Scientist: A loop cysteine, one of a closely spaced pair, marks this site on the thiol:disulfide interchange protein DsbD N-terminal domain-containing protein from Sphingobacteriaceae.

That is our target: MKNLVTILALLFYVHTAKSQMYSPVKWSYVAKKIGNNEAMLYIKGVIEQGWHVFSVNQPNGGPLRTSFAFKPSKDYSLAGKVMEPQPIRQHDKTFKIDIFYFEEAVIFQQKIKLINTNTTVSGKIEYMACTDGMCTPPLDIQFSIPIK

The starting design is a 90-residue minibinder: SRLKRLIDEISDEDDVDEIRKIMREIVEAMKEKAEELRKKKGKSKHEELHLQWIENLIELLEEYLNSDEPDDIDEINRFEYMLDKAKNNL

In silico complex, binder last:
Amino acid sequence: MKNLVTILALLFYVHTAKSQMYSPVKWSYVAKKIGNNEAMLYIKGVIEQGWHVFSVNQPNGGPLRTSFAFKPSKDYSLAGKVMEPQPIRQHDKTFKIDIFYFEEAVIFQQKIKLINTNTTVSGKIEYMACTDGMCTPPLDIQFSIPIK
Amino acid sequence: SRLKRLIDEISDEDDVDEIRKIMREIVEAMKEKAEELRKKKGKSKHEELHLQWIENLIELLEEYLNSDEPDDIDEINRFEYMLDKAKNNL
Repeated sequence: MKNLVTILALLFYVHTAKSQMYSPVKWSYVAKKIGNNEAMLYIKGVIEQGWHVFSVNQPNGGPLRTSFAFKPSKDYSLAGKVMEPQPIRQHDKTFKIDIFYFEEAVIFQQKIKLINTNTTVSGKIEYMACTDGMCTPPLDIQFSIPIK
Repeated sequence: SRLKRLIDEISDEDDVDEIRKIMREIVEAMKEKAEELRKKKGKSKHEELHLQWIENLIELLEEYLNSDEPDDIDEINRFEYMLDKAKNNL
């Protein structure tokens, strides 16, 4: 009886995830097995016209870089860092930093090593999107990518 | 405007205690803008989205200001960047 109550409390805690806020990026996911117990995760962001998102390598001191947090699992491990295409560079004179960003669409890639080939990779994307006249707050997008 | 001057002032400030003080003033000024928008009749879709954005930013700033966590300069710089981008629209 005590263990059942503890389990129910944990389930309610997870259920309180925040409802959706305006997000100018539509995220989609594909995983492809590439042999030798490896898979490539493709994480695509389709960016609303006039908006941009920031490189995973965006320096501190300004907008929030895009980042990926993968839930630890005994079924896989990360192989290397997230890869991204060449971003657009623009110097911001007010903040005296370079801004590295994407428009229209971006595909991020993460290689993983599979320990169990029948698994799901879950995690979170944290990002910020801006136009010339506004930025979103930092946004969190949960994902679950089945490896098939 | 007062909000625009506060946003410019916070960008020039290096003292975290003073930055937090200016942030509180910015939040109060943003609440005034939000109330003005709430009272407006016949808001466009853009204006309604703008009000939602202002209210979400107020909530985020208040969460930061009311937190017992140590100050995080990267989080502060991100707020300043967001405010600067929006200052002509606030």

Colleague: The structures and binding effects here are all computed, and only experiments could confirm them. Each candidate makes one change to the template, meaning the best binder so far.

Scientist: Would R78Y, in helix 4, leave the binder holding the target any differently?

Colleague: The starting design has no reliable placement on the target, so R78's partners are unknown. But yes, binding is predicted to be weaker. The tyrosine variant cannot be placed reliably either, leaving the reason open.

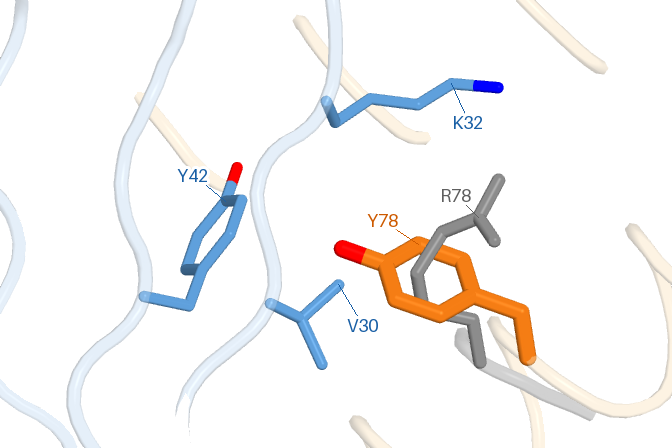
R78Y, with the old binder overlaid on the new pose, showing the old side chain in gray, the new in orange and target V30, K32 and Y42 in blue. Each close-up shows one of several predicted models, with close polar atoms joined by dashes; a bond that most other predictions lack is treated as absent in the text.

Scientist: Is R78Q an improvement over the template?

Colleague: No, it's a predicted step backward, again with uncertain placement. Both replacements remove a long, positively charged side chain, which may matter.

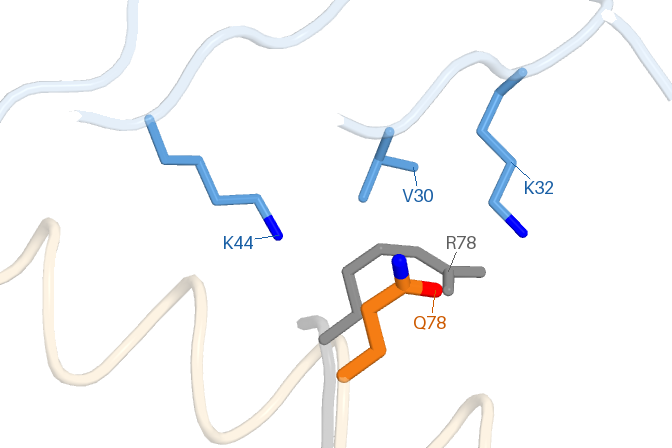
R78Q in an overlay, with target V30, K32 and K44.

Scientist: Does Y81M, a turn further along helix 4, compromise binding?

Colleague: Y81's partners are equally unclear in this template. Yes, methionine compromises predicted binding, and no trustworthy contacts emerge to say why.

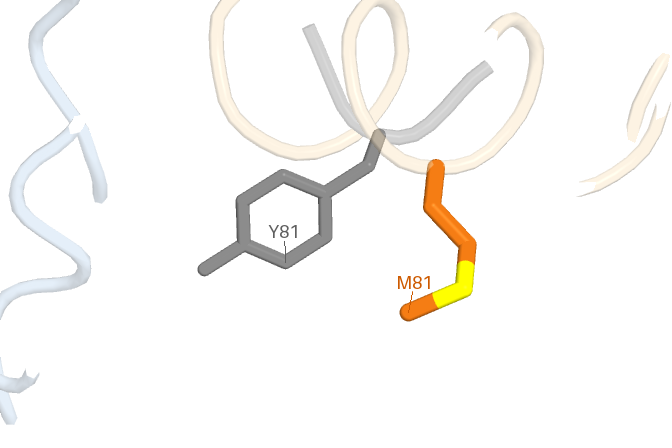
Y81M in an overlay, with no target residue near enough to draw.

Scientist: Does D84P, in the same helix, cost us anything?

Colleague: Yes, binding is lost in the prediction. Neither residue has contacts I can rely on, but proline lacks the backbone hydrogen that helps hold a helix together, so it may distort helix 4.

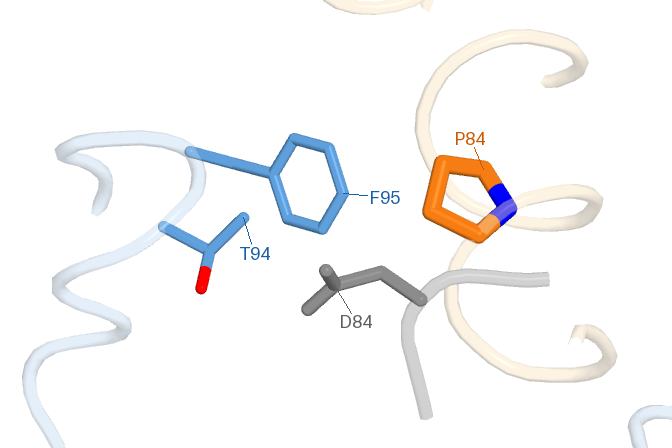
D84P with target T94 and F95.

Scientist: Rate nearby M82Y: helps, hurts, or neutral?

Colleague: It is predicted to hurt. The rigid ring may fit less easily than flexible methionine, though with neither design firmly placed, that is a guess.

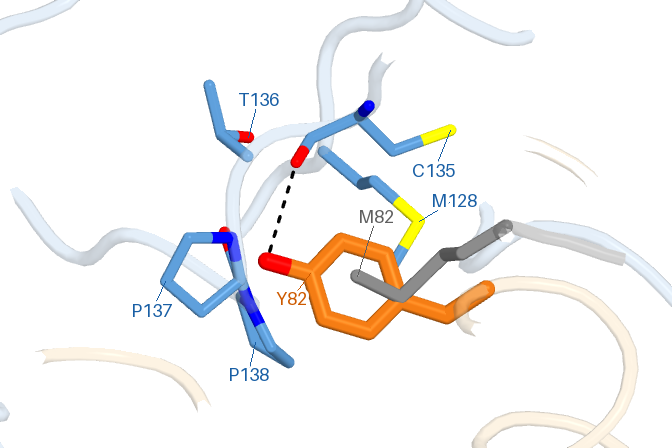
M82Y with target M128, C135 and P137.

Scientist: Would Y81I make the binder hold on any differently?

Colleague: Yes, more weakly, as modelled, and its position stays unresolved. Two nonaromatic hydrophobic residues now fall short of tyrosine, suggesting that greasiness alone is not enough. The starting design remains the template.

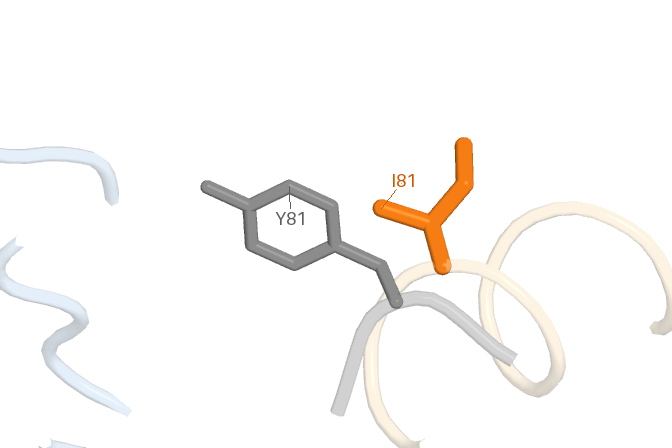
Y81I in an overlay, with no target residue within drawing distance.

Scientist: Over in helix 1, is S11L an improvement?

Colleague: S11 has no partners I can assign. Yes, it's a large predicted improvement. The binder now takes a well-defined position, with L11 against target F95. Replacing a small polar side chain with leucine probably gives that loop's aromatic ring a hydrophobic surface to rest on. This candidate becomes the template.

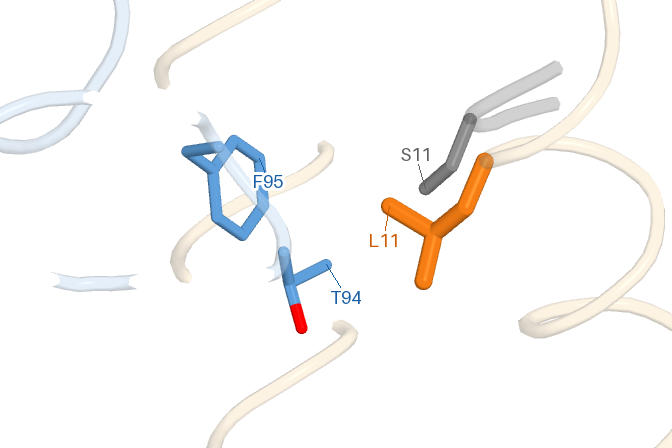
S11L with target T94 and F95.

Scientist: Does Y81R compromise binding relative to that template?

Colleague: Here Y81 nestles among target G62, P63, F95, I99 and C135. Yes, the change severely compromises predicted binding, and the placement becomes uncertain again. The ring seems to link several parts of a largely nonpolar site, where a charge would be costly to bury.

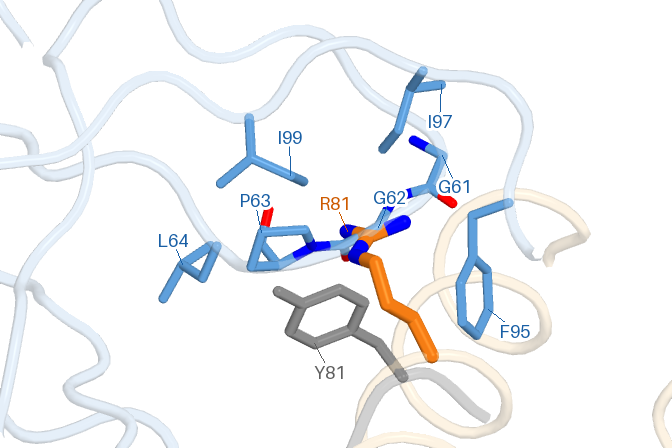
Y81R overlaid on the earlier pose, with target residues including G62, P63, F95 and I99.

Scientist: Does K85E, in helix 4, cost us anything?

Colleague: K85 lies against target C135, the loop cysteine. Yes, we lose predicted binding. E85 touches target G133, M134 and C135 and hydrogen-bonds to the G133 backbone. Elsewhere, binder Q52 reaches target M21 and binder D74 hydrogen-bonds to target N60, while binder L60 leaves target P137. But E85 also sits near the target's negative D132, and repulsion may outweigh the gains. We keep lysine.

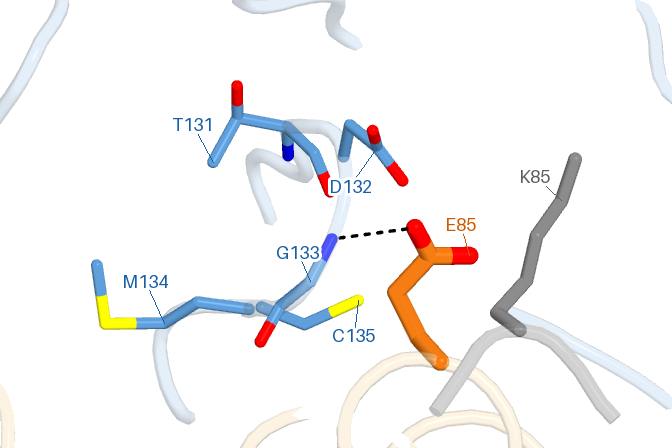
K85E with target T131 through C135.

Scientist: How would you rate R78D?

Colleague: In this template, R78 rests against target L64 and M128. The change hurts badly in the prediction. The binder sits differently, and D78 finds no lasting partner. Arginine's long stem probably covers those hydrophobic residues in a way short, acidic aspartate cannot. With tyrosine and glutamine also losing earlier, both reach and charge may count.

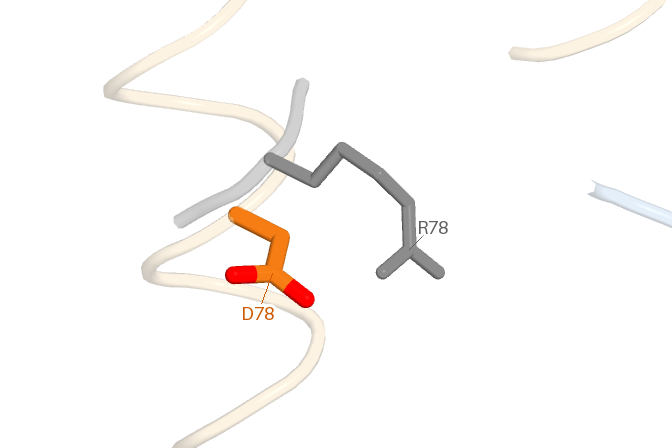
R78D in an overlay, with no target residue close enough to show.

Scientist: Would N77I, next door, alter binding?

Colleague: N77 touches target G61. Yes, binding is expected to weaken. I77 keeps that contact and adds target F95, so the contacts don't explain the loss. Asparagine stays.

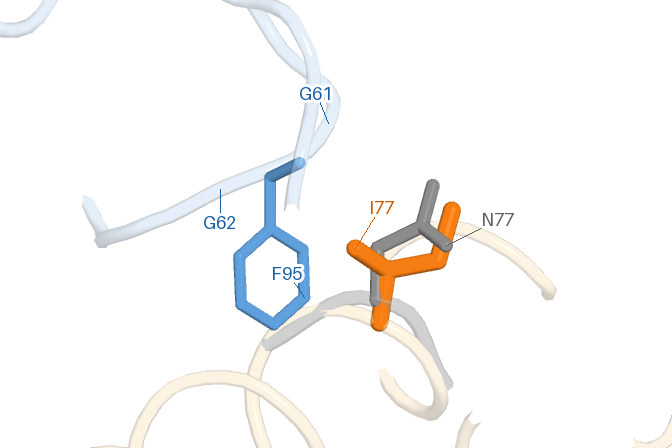
N77I with target G61, G62 and F95.

Scientist: Is N89Y, at the end of helix 4, an improvement?

Colleague: N89 hydrogen-bonds to the backbone of target G133. No, it's a big step backward in predicted binding, and the variant has no dependable placement. A bulky ring may not fit where the small amide approaches the loop.

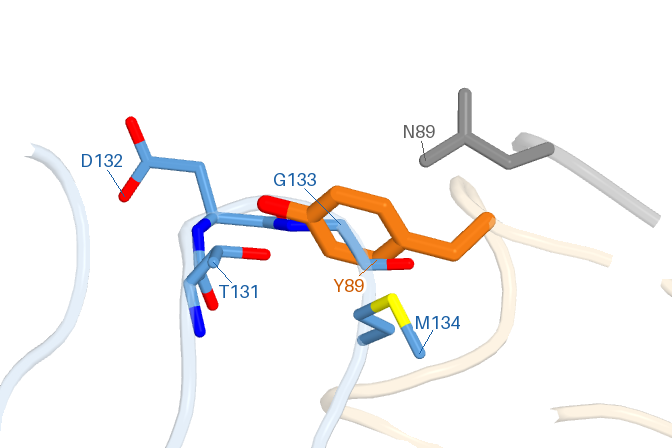
N89Y overlaid on the earlier pose, with target T131 through M134.

Scientist: Does L11Y compromise binding?

Colleague: L11 leans on target F95. Yes, predicted binding suffers. Y11 still meets that ring, and also touches target T94 and hydrogen-bonds to its backbone. Since leucine beats both serine and tyrosine, I infer that a medium-sized nonpolar side chain fits best, so it stays.

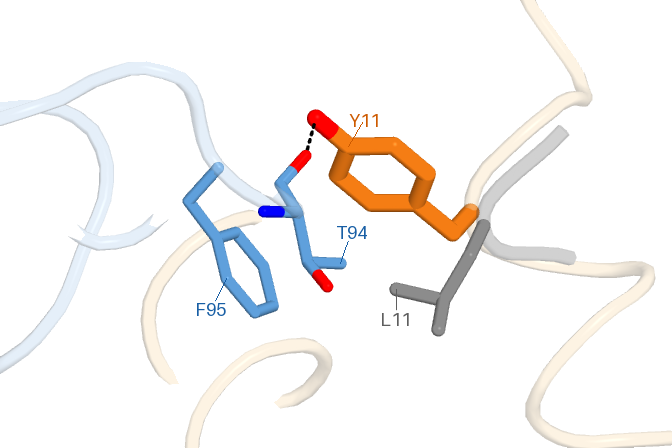
L11Y with target T94 and F95.

Scientist: Does W53S, in helix 3, cost us anything?

Colleague: W53 presses against target M134 and hydrogen-bonds to the backbone of target C135. No, the change gains predicted binding. S53 keeps the M134 contact without that bond, and target P137 now meets binder N56 instead of binder M82. Removing the bulky ring may let helix 3 settle more comfortably against the loop. This is the new template.

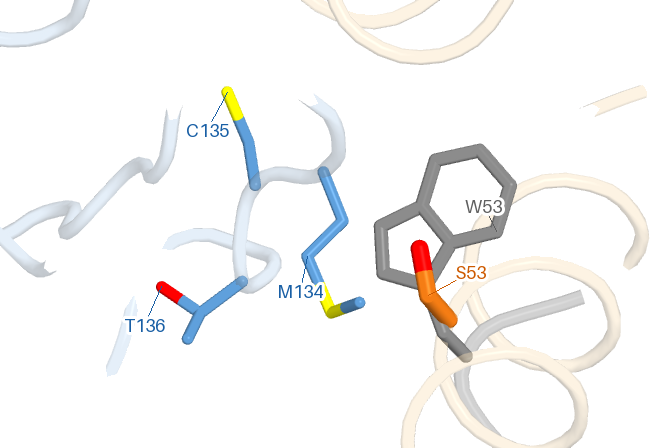
W53S with target M134, C135 and T136.

Scientist: Rate H46E, earlier in helix 3: helps, hurts, or neutral?

Colleague: H46 only grazes target M134. Neutral, by prediction. E46 has no persistent partner, and binder Q52 loses a hydrogen bond to the backbone of target Q20. Apparently neither contact contributes much. The template is unchanged.

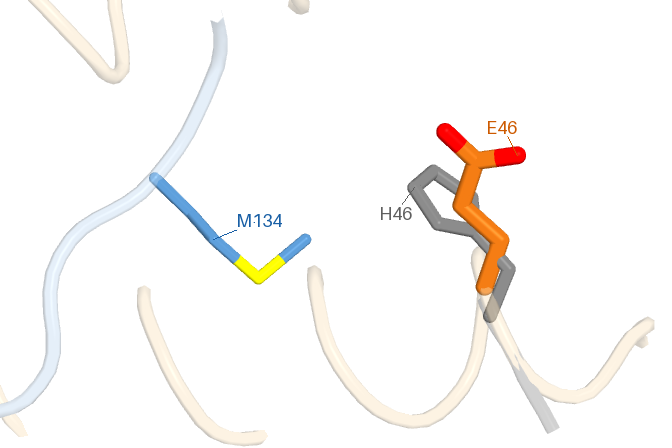
H46E with target M134.

Scientist: Would E80K, in helix 4, leave it binding any differently?

Colleague: E80 lies alongside target F95. Yes, more strongly, as modelled. K80 touches the same ring. Binder N88 gains a hydrogen bond to the backbone of target D132, while binder N89 trades its hydrogen bond to target G133 for simple contact. Lysine's longer hydrocarbon stem or its positive charge may suit the aromatic ring better, though those distant adjustments could also contribute. K80 joins the template.

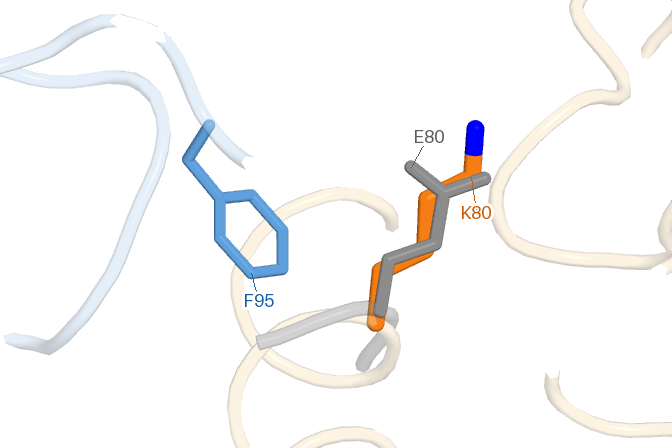
E80K with target F95.

Scientist: With K80 in place, does H46E compromise binding?

Colleague: H46 still just brushes target M134. No, the candidate is predicted to match the template. E46 again finds no stable contact, and binder Q52 loses its backbone hydrogen bond, this time to target Y22. Position 46 looks peripheral, and histidine stays.

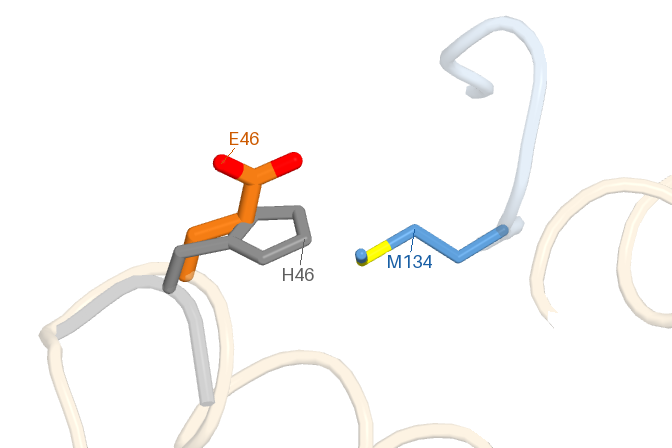
H46E again, with target M134.

Scientist: Is there any cost to Q52W, also in helix 3?

Colleague: Q52 touches target Q20 as well as bonding to the Y22 backbone. No cost; computed binding holds. W52 instead lies against target Y22, T136 and P137, so added packing plausibly offsets the lost bond. We keep glutamine.

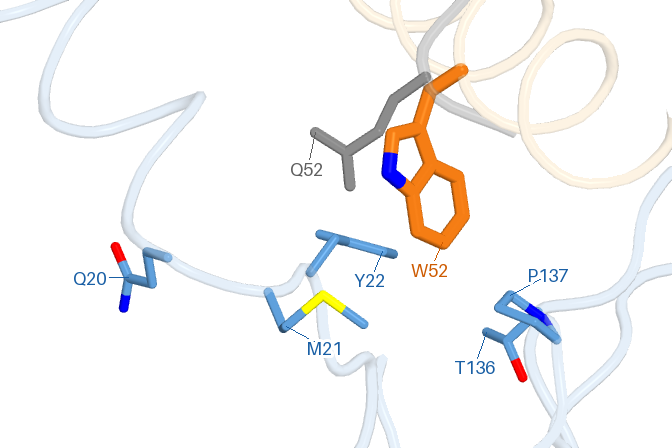
Q52W with target Q20, Y22, T136 and P137.

Scientist: And how do you rate E9R, in helix 1?

Colleague: E9 makes no consistent contact with the target. The change is predicted to be neutral. R9 makes none either, which is probably why reversing the charge matters so little. It isn't carried forward.

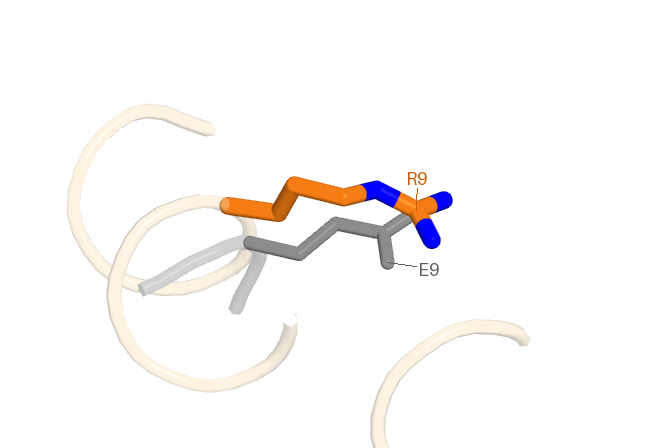
E9R, with no target residue near enough to draw.

Scientist: Which candidate ranks best overall?

Colleague: The one combining S11L, W53S and E80K. It has a confidently modelled interface and is predicted to bind far better than the start.

Its sequence is: SRLKRLIDEILDEDDVDEIRKIMREIVEAMKEKAEELRKKKGKSKHEELHLQSIENLIELLEEYLNSDEPDDIDEINRFKYMLDKAKNNL

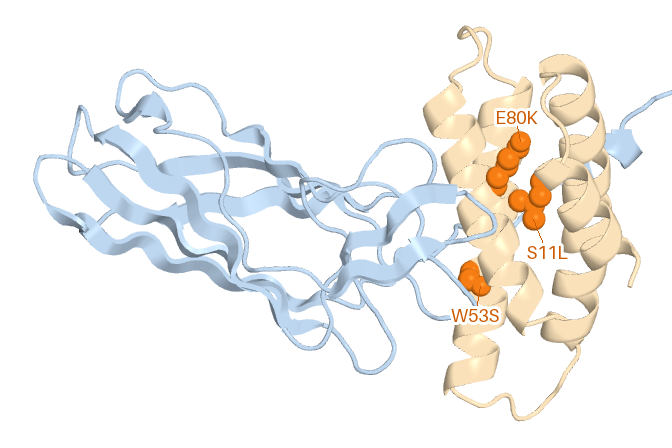
The whole final complex, with the target pale blue, the binder pale orange and side chains that differ from the start as orange spheres.

Scientist: So what does this target want from a binder?

Colleague: The predictions favor helix 4 lying across a site made mostly of loops. They favor tyrosine at binder position 81, between target P63, F95, I99 and C135, and arginine at 78, along target L64 and M128. Methionine at 82 sits beside target M128 and C135. Target F95 is best served by leucine at binder position 11, with lysine at 80 alongside.

Along the target's loop from D132 to P137, the predictions favor modest polar side chains on the binder, serine at 53 and asparagine at 89, plus lysine at 85. Binder positions 9, 46 and 52 tolerate the changes tried.

They disfavor acidic residues at binder positions 78 and 85, proline at 84, isoleucine at 77, loss of the ring at 81, and large rings at 11, 53, 82 and 89. Extra contacts alone are a poor guide here: predicted binding seems to depend more on matching each side chain's size and charge to its surroundings.